# Mutating an antibody Fv against a Methanoculleus PBS lyase

Target, PBS lyase from Methanoculleus (possibly a single domain): MPTIDEIDTMRDARDVDGLIRALADPDEFVRSQAALSLGTLADPRAEEPLARVKSEDPSASVREAAATAHRWVVGRLREIEATR

Starting Fv, with heavy (HC) and light (LC) chains each numbered sequentially: VH: QVQLQQSGPEVVKPGASVKMSCKASGYTFDDYSMHWVRQKPGQGLDWIGYIFPGDGDTDYDEKFKGKATLTSDTSTSTAYMELSSLRSEDTAVYYCARRPFDLASFNTFAYWGQGTLVTVSS VL: DIVMTQSPDSLAVSLGERVTMNCKSSQSLYYSKYSSSFLAWYQQKPGQSPKLLIYWASTRASGVPDRFSGSGSGTDFTLTISSVQAEDVAVYYCQQQYSSRTFGGGTKLEIK

Here is the predicted structure of the unmutated complex.
Amino acid sequence: MPTIDEIDTMRDARDVDGLIRALADPDEFVRSQAALSLGTLADPRAEEPLARVKSEDPSASVREAAATAHRWVVGRLREIEATR
Amino acid sequence: QVQLQQSGPEVVKPGASVKMSCKASGYTFDDYSMHWVRQKPGQGLDWIGYIFPGDGDTDYDEKFKGKATLTSDTSTSTAYMELSSLRSEDTAVYYCARRPFDLASFNTFAYWGQGTLVTVSS
Amino acid sequence: DIVMTQSPDSLAVSLGERVTMNCKSSQSLYYSKYSSSFLAWYQQKPGQSPKLLIYWASTRASGVPDRFSGSGSGTDFTLTISSVQAEDVAVYYCQQQYSSRTFGGGTKLEIK
Repeated sequence: MPTIDEIDTMRDARDVDGLIRALADPDEFVRSQAALSLGTLADPRAEEPLARVKSEDPSASVREAAATAHRWVVGRLREIEATR
Repeated sequence: QVQLQQSGPEVVKPGASVKMSCKASGYTFDDYSMHWVRQKPGQGLDWIGYIFPGDGDTDYDEKFKGKATLTSDTSTSTAYMELSSLRSEDTAVYYCARRPFDLASFNTFAYWGQGTLVTVSS
Repeated sequence: DIVMTQSPDSLAVSLGERVTMNCKSSQSLYYSKYSSSFLAWYQQKPGQSPKLLIYWASTRASGVPDRFSGSGSGTDFTLTISSVQAEDVAVYYCQQQYSSRTFGGGTKLEIK
């Protein structure tokens, strides 16, 4: 069973690809924590995967977490664009 | 500072509907879900549902499907809950609540409105 | 569908006494890395909204006095108030942190 420390480890290492893979974990809690971790990193690679999860995940809790994280990522991308 | 200001108390007759509001300030309204919780007199807390104002996504606890309808108005940073076909057992305080922006405590409610008392009396 | 059960329904104690109250979940909430569980506690004083006290079973939220502590793991949890003050008169609720959709029935604390 994945633990929150596996997600924390990936976040601390900025393992965005690892966290994106965790969005497909069979455990909905792992998926939601991966989504939130991607939101805090705000890496552009997470935008499309989070958009998919927020609309398609069978779990309302995961959709909520992904929607929140997606807003964090989109907000960060807009800030970068505005400063160019 | 996050603040959730709810509309005032309502006294209604059985069969009526009521629509209450939760006005948010101190954060970007569209970026967070808004949750609603019922507390009947002298009883515990029942989660009702949430709305995500940014995309309009909602989910409801099964016992509130068909009873509660959640909407929002992003231009006024206000979430709404409408309760239909009210009965005496719907008499309760209804709270809006928001999650913290914190990974560790995300699955909690750190911000609460003051509650809206709905009294259903014949 | 995680069911949260609290006991007792109510307690009456004298000022300065130590109080414990219990919360049980129908499923394990344990996370091994933190030796802790995804369980939150709320305090609701008379006429007020709930206030988050503790999350992750034992972590105090900001501004919560040291006399409040949480313990337990897996399915069995305890909230302890080491020396009850008059302002601690409230109902205390537990909540599972997987989805935050299920609360315990509450324990009412009174001063006798």

All structures and binding outcomes here are computational predictions, and none has been measured.

## HC D30G, HC L103Y and LC Y98F

HC Asp30 grazes the target's Arg71, HC Leu103 rests on Arg11 and Leu36, and LC Tyr98 lies against Phe29 (residues without a chain label are the target's). The mutant is expected to leave affinity about unchanged, so the starting design remains the current lead. HC Tyr103 adds a hydrogen bond to Arg11, the HC Gly30 backbone bonds to Arg71, and LC Phe98 stays on Phe29. The added bonds bring no evident net benefit.

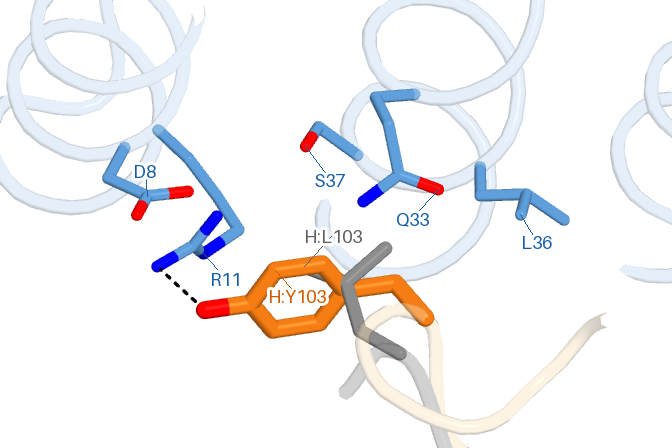
HC L103Y near Arg11 and Leu36, with the old side chain gray, the new one orange and target residues blue. These views use one predicted model apiece and draw its polar contacts as dashes; the text goes by what most predictions agree on, which may be fewer bonds.

## HC F52Y, HC D57E and HC F106N

HC Phe52, in CDR-H2, covers helical Ala67, Thr68 and Arg71. HC Asp57 pairs with Arg63, and HC Phe106 contacts Leu36, Ala65 and Thr68. These mutations are expected to reduce affinity sharply. HC Tyr52 preserves the packing, but HC Asn106 retains only Leu36, and HC Glu57 abandons Arg63. That lost salt bridge may matter: a longer acid keeps the charge but can misplace it.

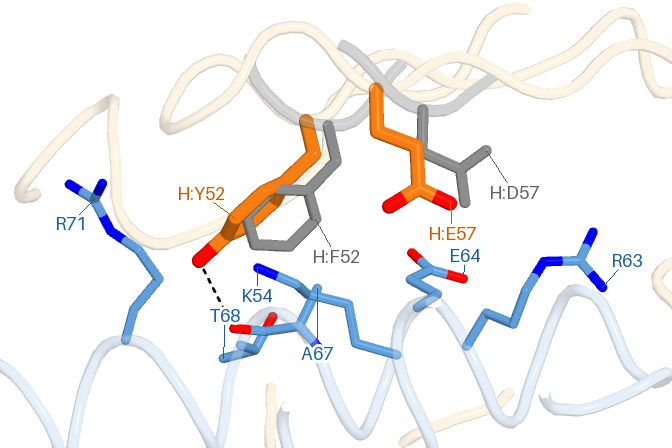
HC F52Y and D57E with Lys54, Arg63, Ala67, Thr68 and Arg71.

## HC D31S and HC D55N

HC Asp31 forms a salt bridge with Arg71, as HC Asp55 does with Lys54. Neutralizing them is expected to reduce affinity. HC Ser31 still touches Arg71 and bonds to Thr68 through its backbone, while HC Asn55 has no stable partner. These basic target residues probably favor a negative charge opposite them.

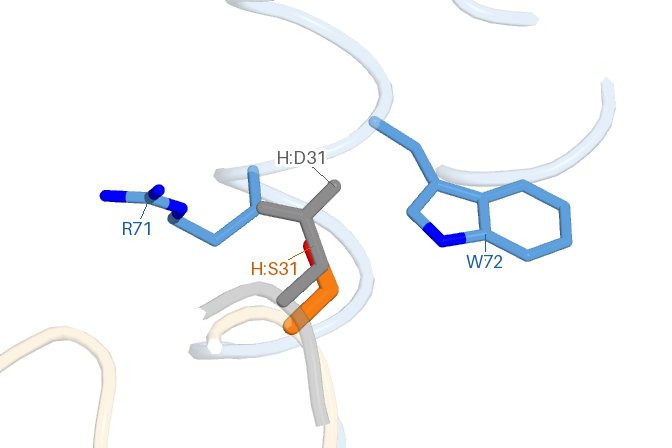
HC D31S beside Arg71 and Trp72.

## HC S33D, HC F52L and HC F101L

HC Ser33 hydrogen-bonds to Glu64, HC Phe52 covers the helix around Thr68, and HC Phe101 leans on Trp72. A large drop in affinity is expected. No reliable binding pose emerges, so the new contacts are unknown. An acid beside Glu64 could repel it, and the loss of aromatic surface may add to the cost.

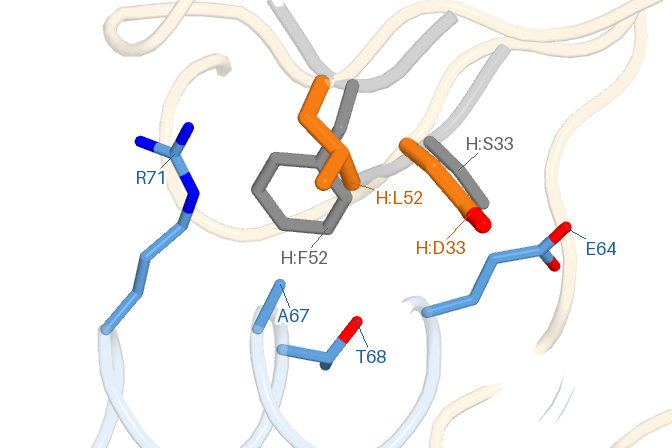
HC F52L and S33D with Glu64, Ala67, Thr68 and Arg71.

## HC F52W, HC F101L and LC S32P

HC Phe52 and HC Phe101 sit on the helix bearing Arg71 and Trp72; LC Ser32 makes no lasting contact. Expected affinity falls steeply. HC Trp52 and HC Leu101 keep their partners, but Arg71 switches from HC Asp31 to HC Asp55. The bulkier ring may disturb this arrangement, though its effect is not isolated.

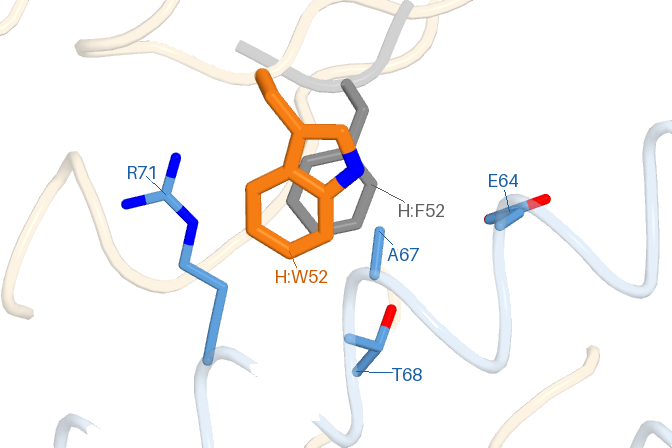
HC F52W against Ala67, Thr68 and Arg71.

## HC D59M and LC S99L

HC Asp59 packs against Ala60, and LC Ser99 brushes Ser61. This pair of mutations is expected to reduce affinity. HC Met59 stays on Ala60, while LC Leu99 only skims Glu28 and Ser61. Hydrophobic side chains probably find little to bury on this rather polar surface.

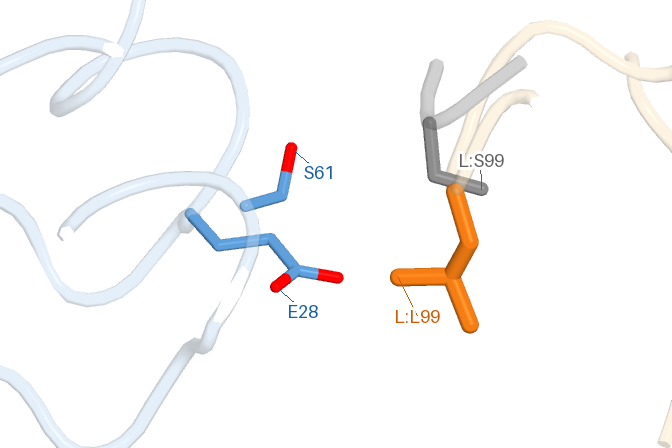
LC S99L near Glu28 and Ser61.

## HC S33G, HC S105F and LC F38P

HC Ser33 bonds to Glu64, HC Ser105 has no steady partner, and LC Phe38 touches Phe29. The mutant is expected to enhance affinity and becomes the current lead. The new residues themselves make little contact. Instead, HC His35 packs against Glu64, while HC Tyr32 and the HC Asp31 backbone engage Thr68. Removing the serine side chain may let CDR-H1 settle closer, although any of the mutations could contribute.

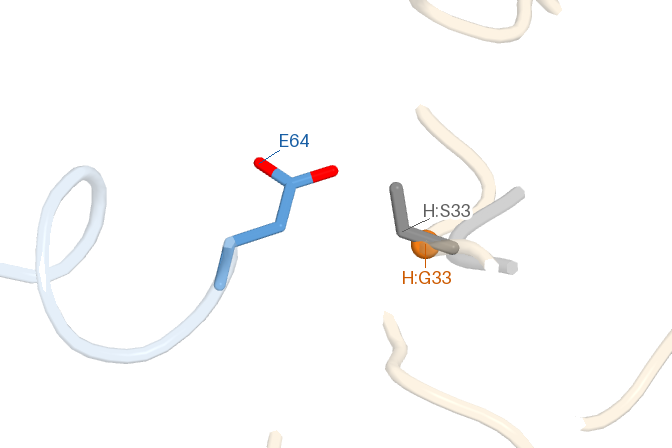
HC S33G beside Glu64.

## HC D57L, HC D59K and HC L103I

HC Asp57 pairs with Arg63, HC Asp59 meets Ala60, and HC Leu103 contacts Arg11 and Leu36. Affinity is expected to fall far below that of the current lead. The complex cannot be modelled with confidence. Removing acids and adding lysine near Arg63 plausibly turns attraction into repulsion.

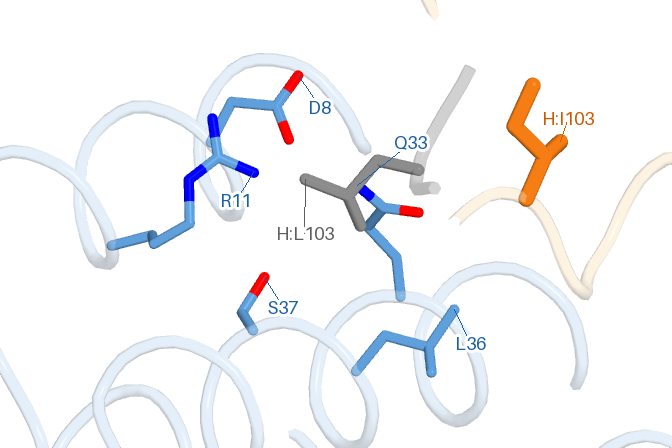
HC L103I near Arg11 and Leu36.

## HC F52L, HC D59G and HC L103Y

HC Phe52 spans Ala67, Thr68 and Arg71, with HC Asp59 on Ala60 and HC Leu103 on Arg11 and Leu36. The changes are expected to reduce affinity greatly. HC Leu52 just reaches Ala67, HC Gly59 loses contact, and HC Tyr103 again bonds to Arg11. Since that tyrosine appeared in a neutral mutant, the thinner CDR-H2 packing is the likelier cause.

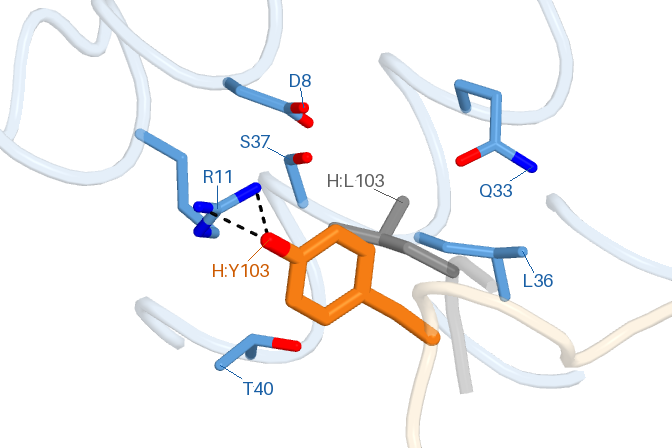
HC L103Y with Arg11, Leu36 and neighboring target residues.

## HC F52L, HC F106L and LC Y98L

HC Phe52 covers the Thr68 region, and HC Phe106 touches Leu36, Glu64 and Ala65. LC Tyr98 now bonds to Asp27 and packs on Glu28 and Phe29. Much lower affinity is expected with leucines here. HC Leu52 gives up Thr68 and Arg71, HC Leu106 moves to Phe29, and LC Leu98 keeps only Phe29. Leucine lacks both a flat ring and a hydroxyl, which may explain the loss.

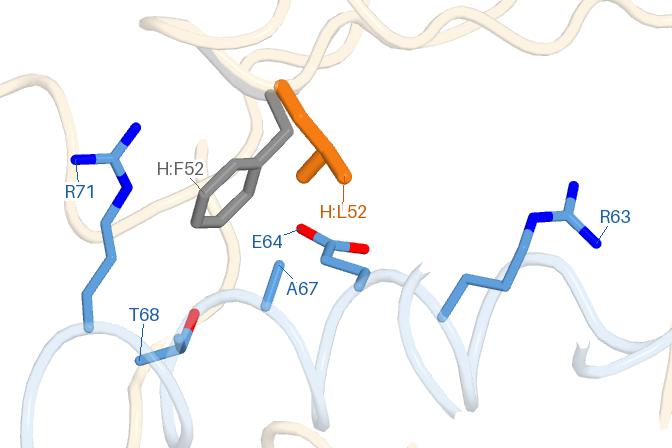
HC F52L with Glu64, Ala67, Thr68 and Arg71.

## HC G33E, HC F52Y and LC Y98L

HC Gly33 lies just beside Glu64, HC Phe52 packs along the same helix, and LC Tyr98 bonds to Asp27. This mutant is expected to reduce affinity severely and yields no dependable pose. As before, an acid at HC position 33 could repel Glu64, though the other mutations cloud that inference.

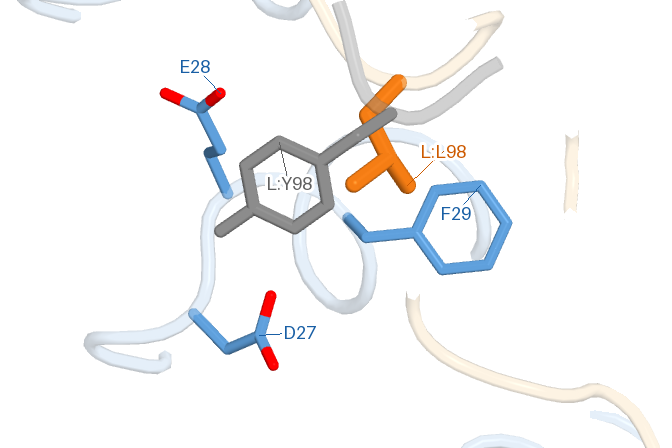
LC Y98L near Asp27, Glu28 and Phe29.

## HC H35N and LC Q97W

HC His35 packs against Glu64 and hydrogen-bonds to it, while LC Gln97 grazes Phe29. The expected result is a large loss of affinity. LC Trp97 gains packing on Phe29, but HC Asn35 loses Glu64, and HC Phe101 leaves Leu36, Thr68 and Trp72. Asparagine may be too short, or the tryptophan may displace CDR-H3.

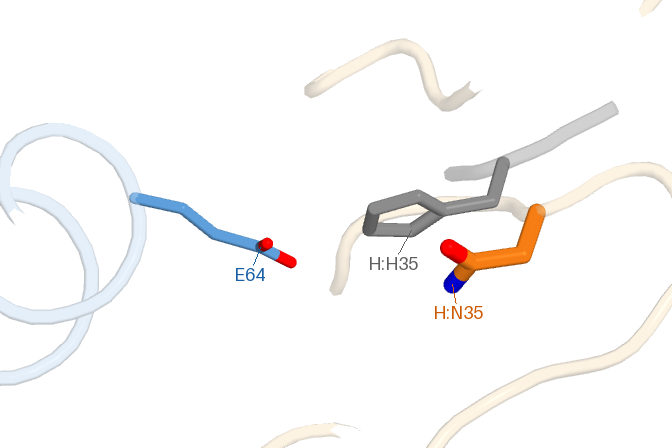
HC H35N beside Glu64.

## HC N107Q and LC R101W

HC Asn107 is only lightly in touch with Phe29 and Ser61, and LC Arg101 has no consistent partner. Together the mutations are expected to enhance affinity, and the current lead takes on both. HC Gln107 packs on Phe29 and bonds to Ser61, which also gains packing from LC Trp101 and a bond from HC Arg99. The longer amide and broad ring probably fill underused space.

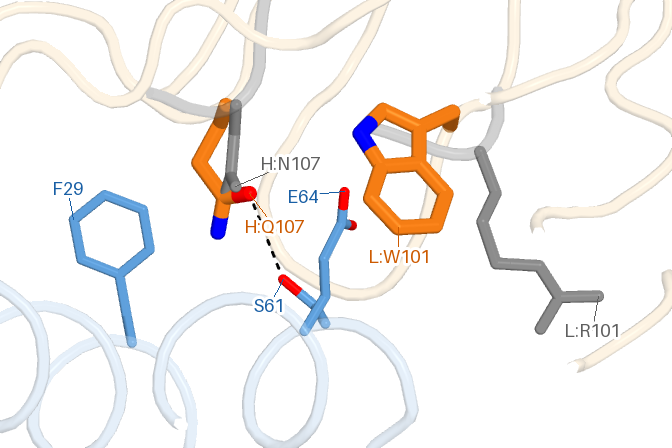
HC N107Q and LC R101W around Phe29, Ser61 and Glu64.

## LC K33Y and LC Q97N

LC Lys33 now touches Thr3, Asp27 and Val30, pairs with Asp25 and shares a backbone bond with Ile4. LC Gln97 brushes Phe29. Affinity is expected to decline. LC Tyr33 keeps only Thr3, whereas LC Asn97 behaves much as before. Losing the lysine's charge and reach on this acidic patch is the likelier explanation.

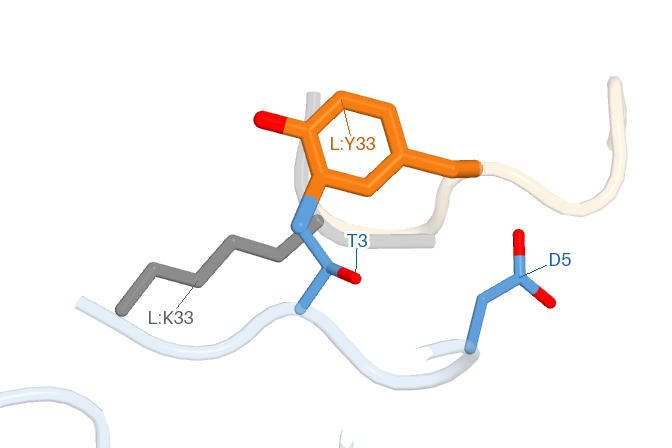
LC K33Y near Thr3 and Asp5, with the old binder overlaid on the new pose.

## HC D31G, HC P100V and LC K33L

HC Asp31 pairs with Arg71, LC Lys33 pairs with Asp25, and HC Pro100 makes no regular contact. These substitutions are expected to reduce affinity. HC Gly31 retains just the backbone bond to Thr68, and neither LC Leu33 nor HC Val100 engages the target. The missing charge pairs probably contribute.

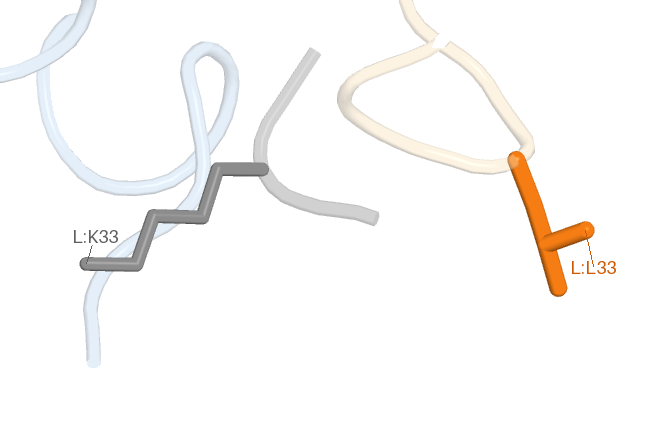
LC K33L, with the old binder overlaid on the new pose and no target residue close enough to draw.

## HC R99Q, LC W56I and LC Y98N

HC Arg99 bridges to Glu64 and bonds to Ser61. LC Trp56 rests on Phe29, which LC Tyr98 now only skims. A major reduction in affinity is expected. The pose shifts, HC Gln99 offers Glu64 only a neutral hydrogen bond, LC Ile56 loses Phe29, and LC Asn98 makes glancing contacts. Glu64 likely needs a positive partner, and the lost rings may matter too.

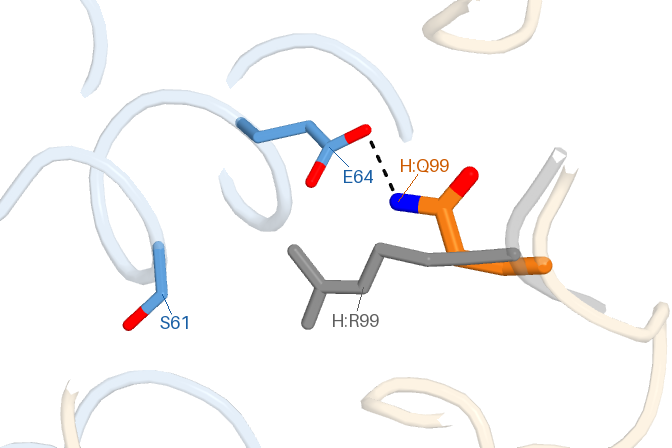
HC R99Q with Ser61 and Glu64.

## HC Y50Q, HC F52I and LC W56V

HC Tyr50 packs on Ala60 and Glu64 and bonds to the Ala60 backbone. HC Phe52 reaches Thr68 and Arg71, and LC Trp56 meets Phe29. Replacing these rings is expected to reduce affinity. HC Gln50 keeps the bond without the packing, HC Ile52 retreats to Glu64 and Ala67, and LC Val56 loses contact. Smaller side chains apparently cover too little surface.

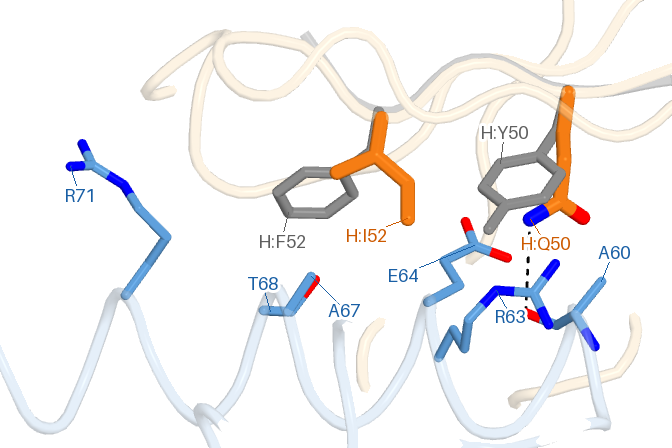
HC F52I and Y50Q with Ala60, Glu64, Ala67, Thr68 and Arg71.

## HC P100D, HC F106A and LC Q97N

HC Pro100 has no steady partner, HC Phe106 now lies on Ser32 and Leu36, and LC Gln97 grazes Phe29. The mutant is expected to enhance affinity and replaces the current lead. The new side chains contribute little contact, but HC Phe105 moves onto Arg11 and Leu36, and HC Arg99 bonds to the Ser61 backbone. Exchanging the proline and trimming the ring may let CDR-H3 repack, though no mutation can be credited alone.

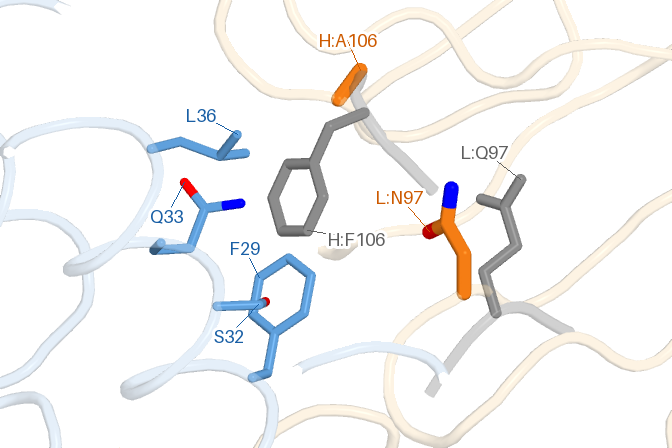
HC F106A and LC Q97N near Phe29, Ser32, Gln33 and Leu36.

## The final design and what the target favors

This last mutant is the best overall, with a confidently modelled interface and much higher expected affinity than the start. It carries HC S33G, P100D, S105F, F106A and N107Q, plus LC F38P, Q97N and R101W.

Final sequence: VH: QVQLQQSGPEVVKPGASVKMSCKASGYTFDDYGMHWVRQKPGQGLDWIGYIFPGDGDTDYDEKFKGKATLTSDTSTSTAYMELSSLRSEDTAVYYCARRDFDLAFAQTFAYWGQGTLVTVSS VL: DIVMTQSPDSLAVSLGERVTMNCKSSQSLYYSKYSSSPLAWYQQKPGQSPKLLIYWASTRASGVPDRFSGSGSGTDFTLTISSVQAEDVAVYYCQQNYSSWTFGGGTKLEIK

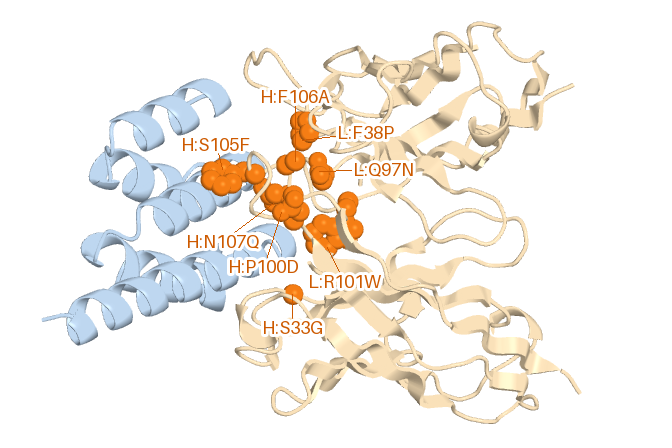
The final complex, with the target pale blue, the binder pale orange and side chains changed from the start as orange spheres.

The predictions favor matched charges along the helix around Glu64. That glutamate takes HC Arg99 and HC His35, with glycine nearby at HC position 33. Lys54, Arg63 and Arg71 take aspartates at HC positions 55, 57 and 31.

They also favor well-placed rings: HC Tyr50 on Ala60, HC Phe52 across Ala67, Thr68 and Arg71, HC Phe101 and HC Phe105 around Leu36, and LC Trp101 on Ser61. LC Trp56 and LC Tyr98 surround Phe29, with the tyrosine also bonding to Asp27. More bulk does not always help, since the best design has alanine at HC position 106.

Because mutations came in groups, individual lessons remain tentative. Still, the predictions argue against an acid at HC position 33, replacing HC Phe52 or LC Lys33, and removing the charged partners of Lys54, Arg63, Glu64 and Arg71.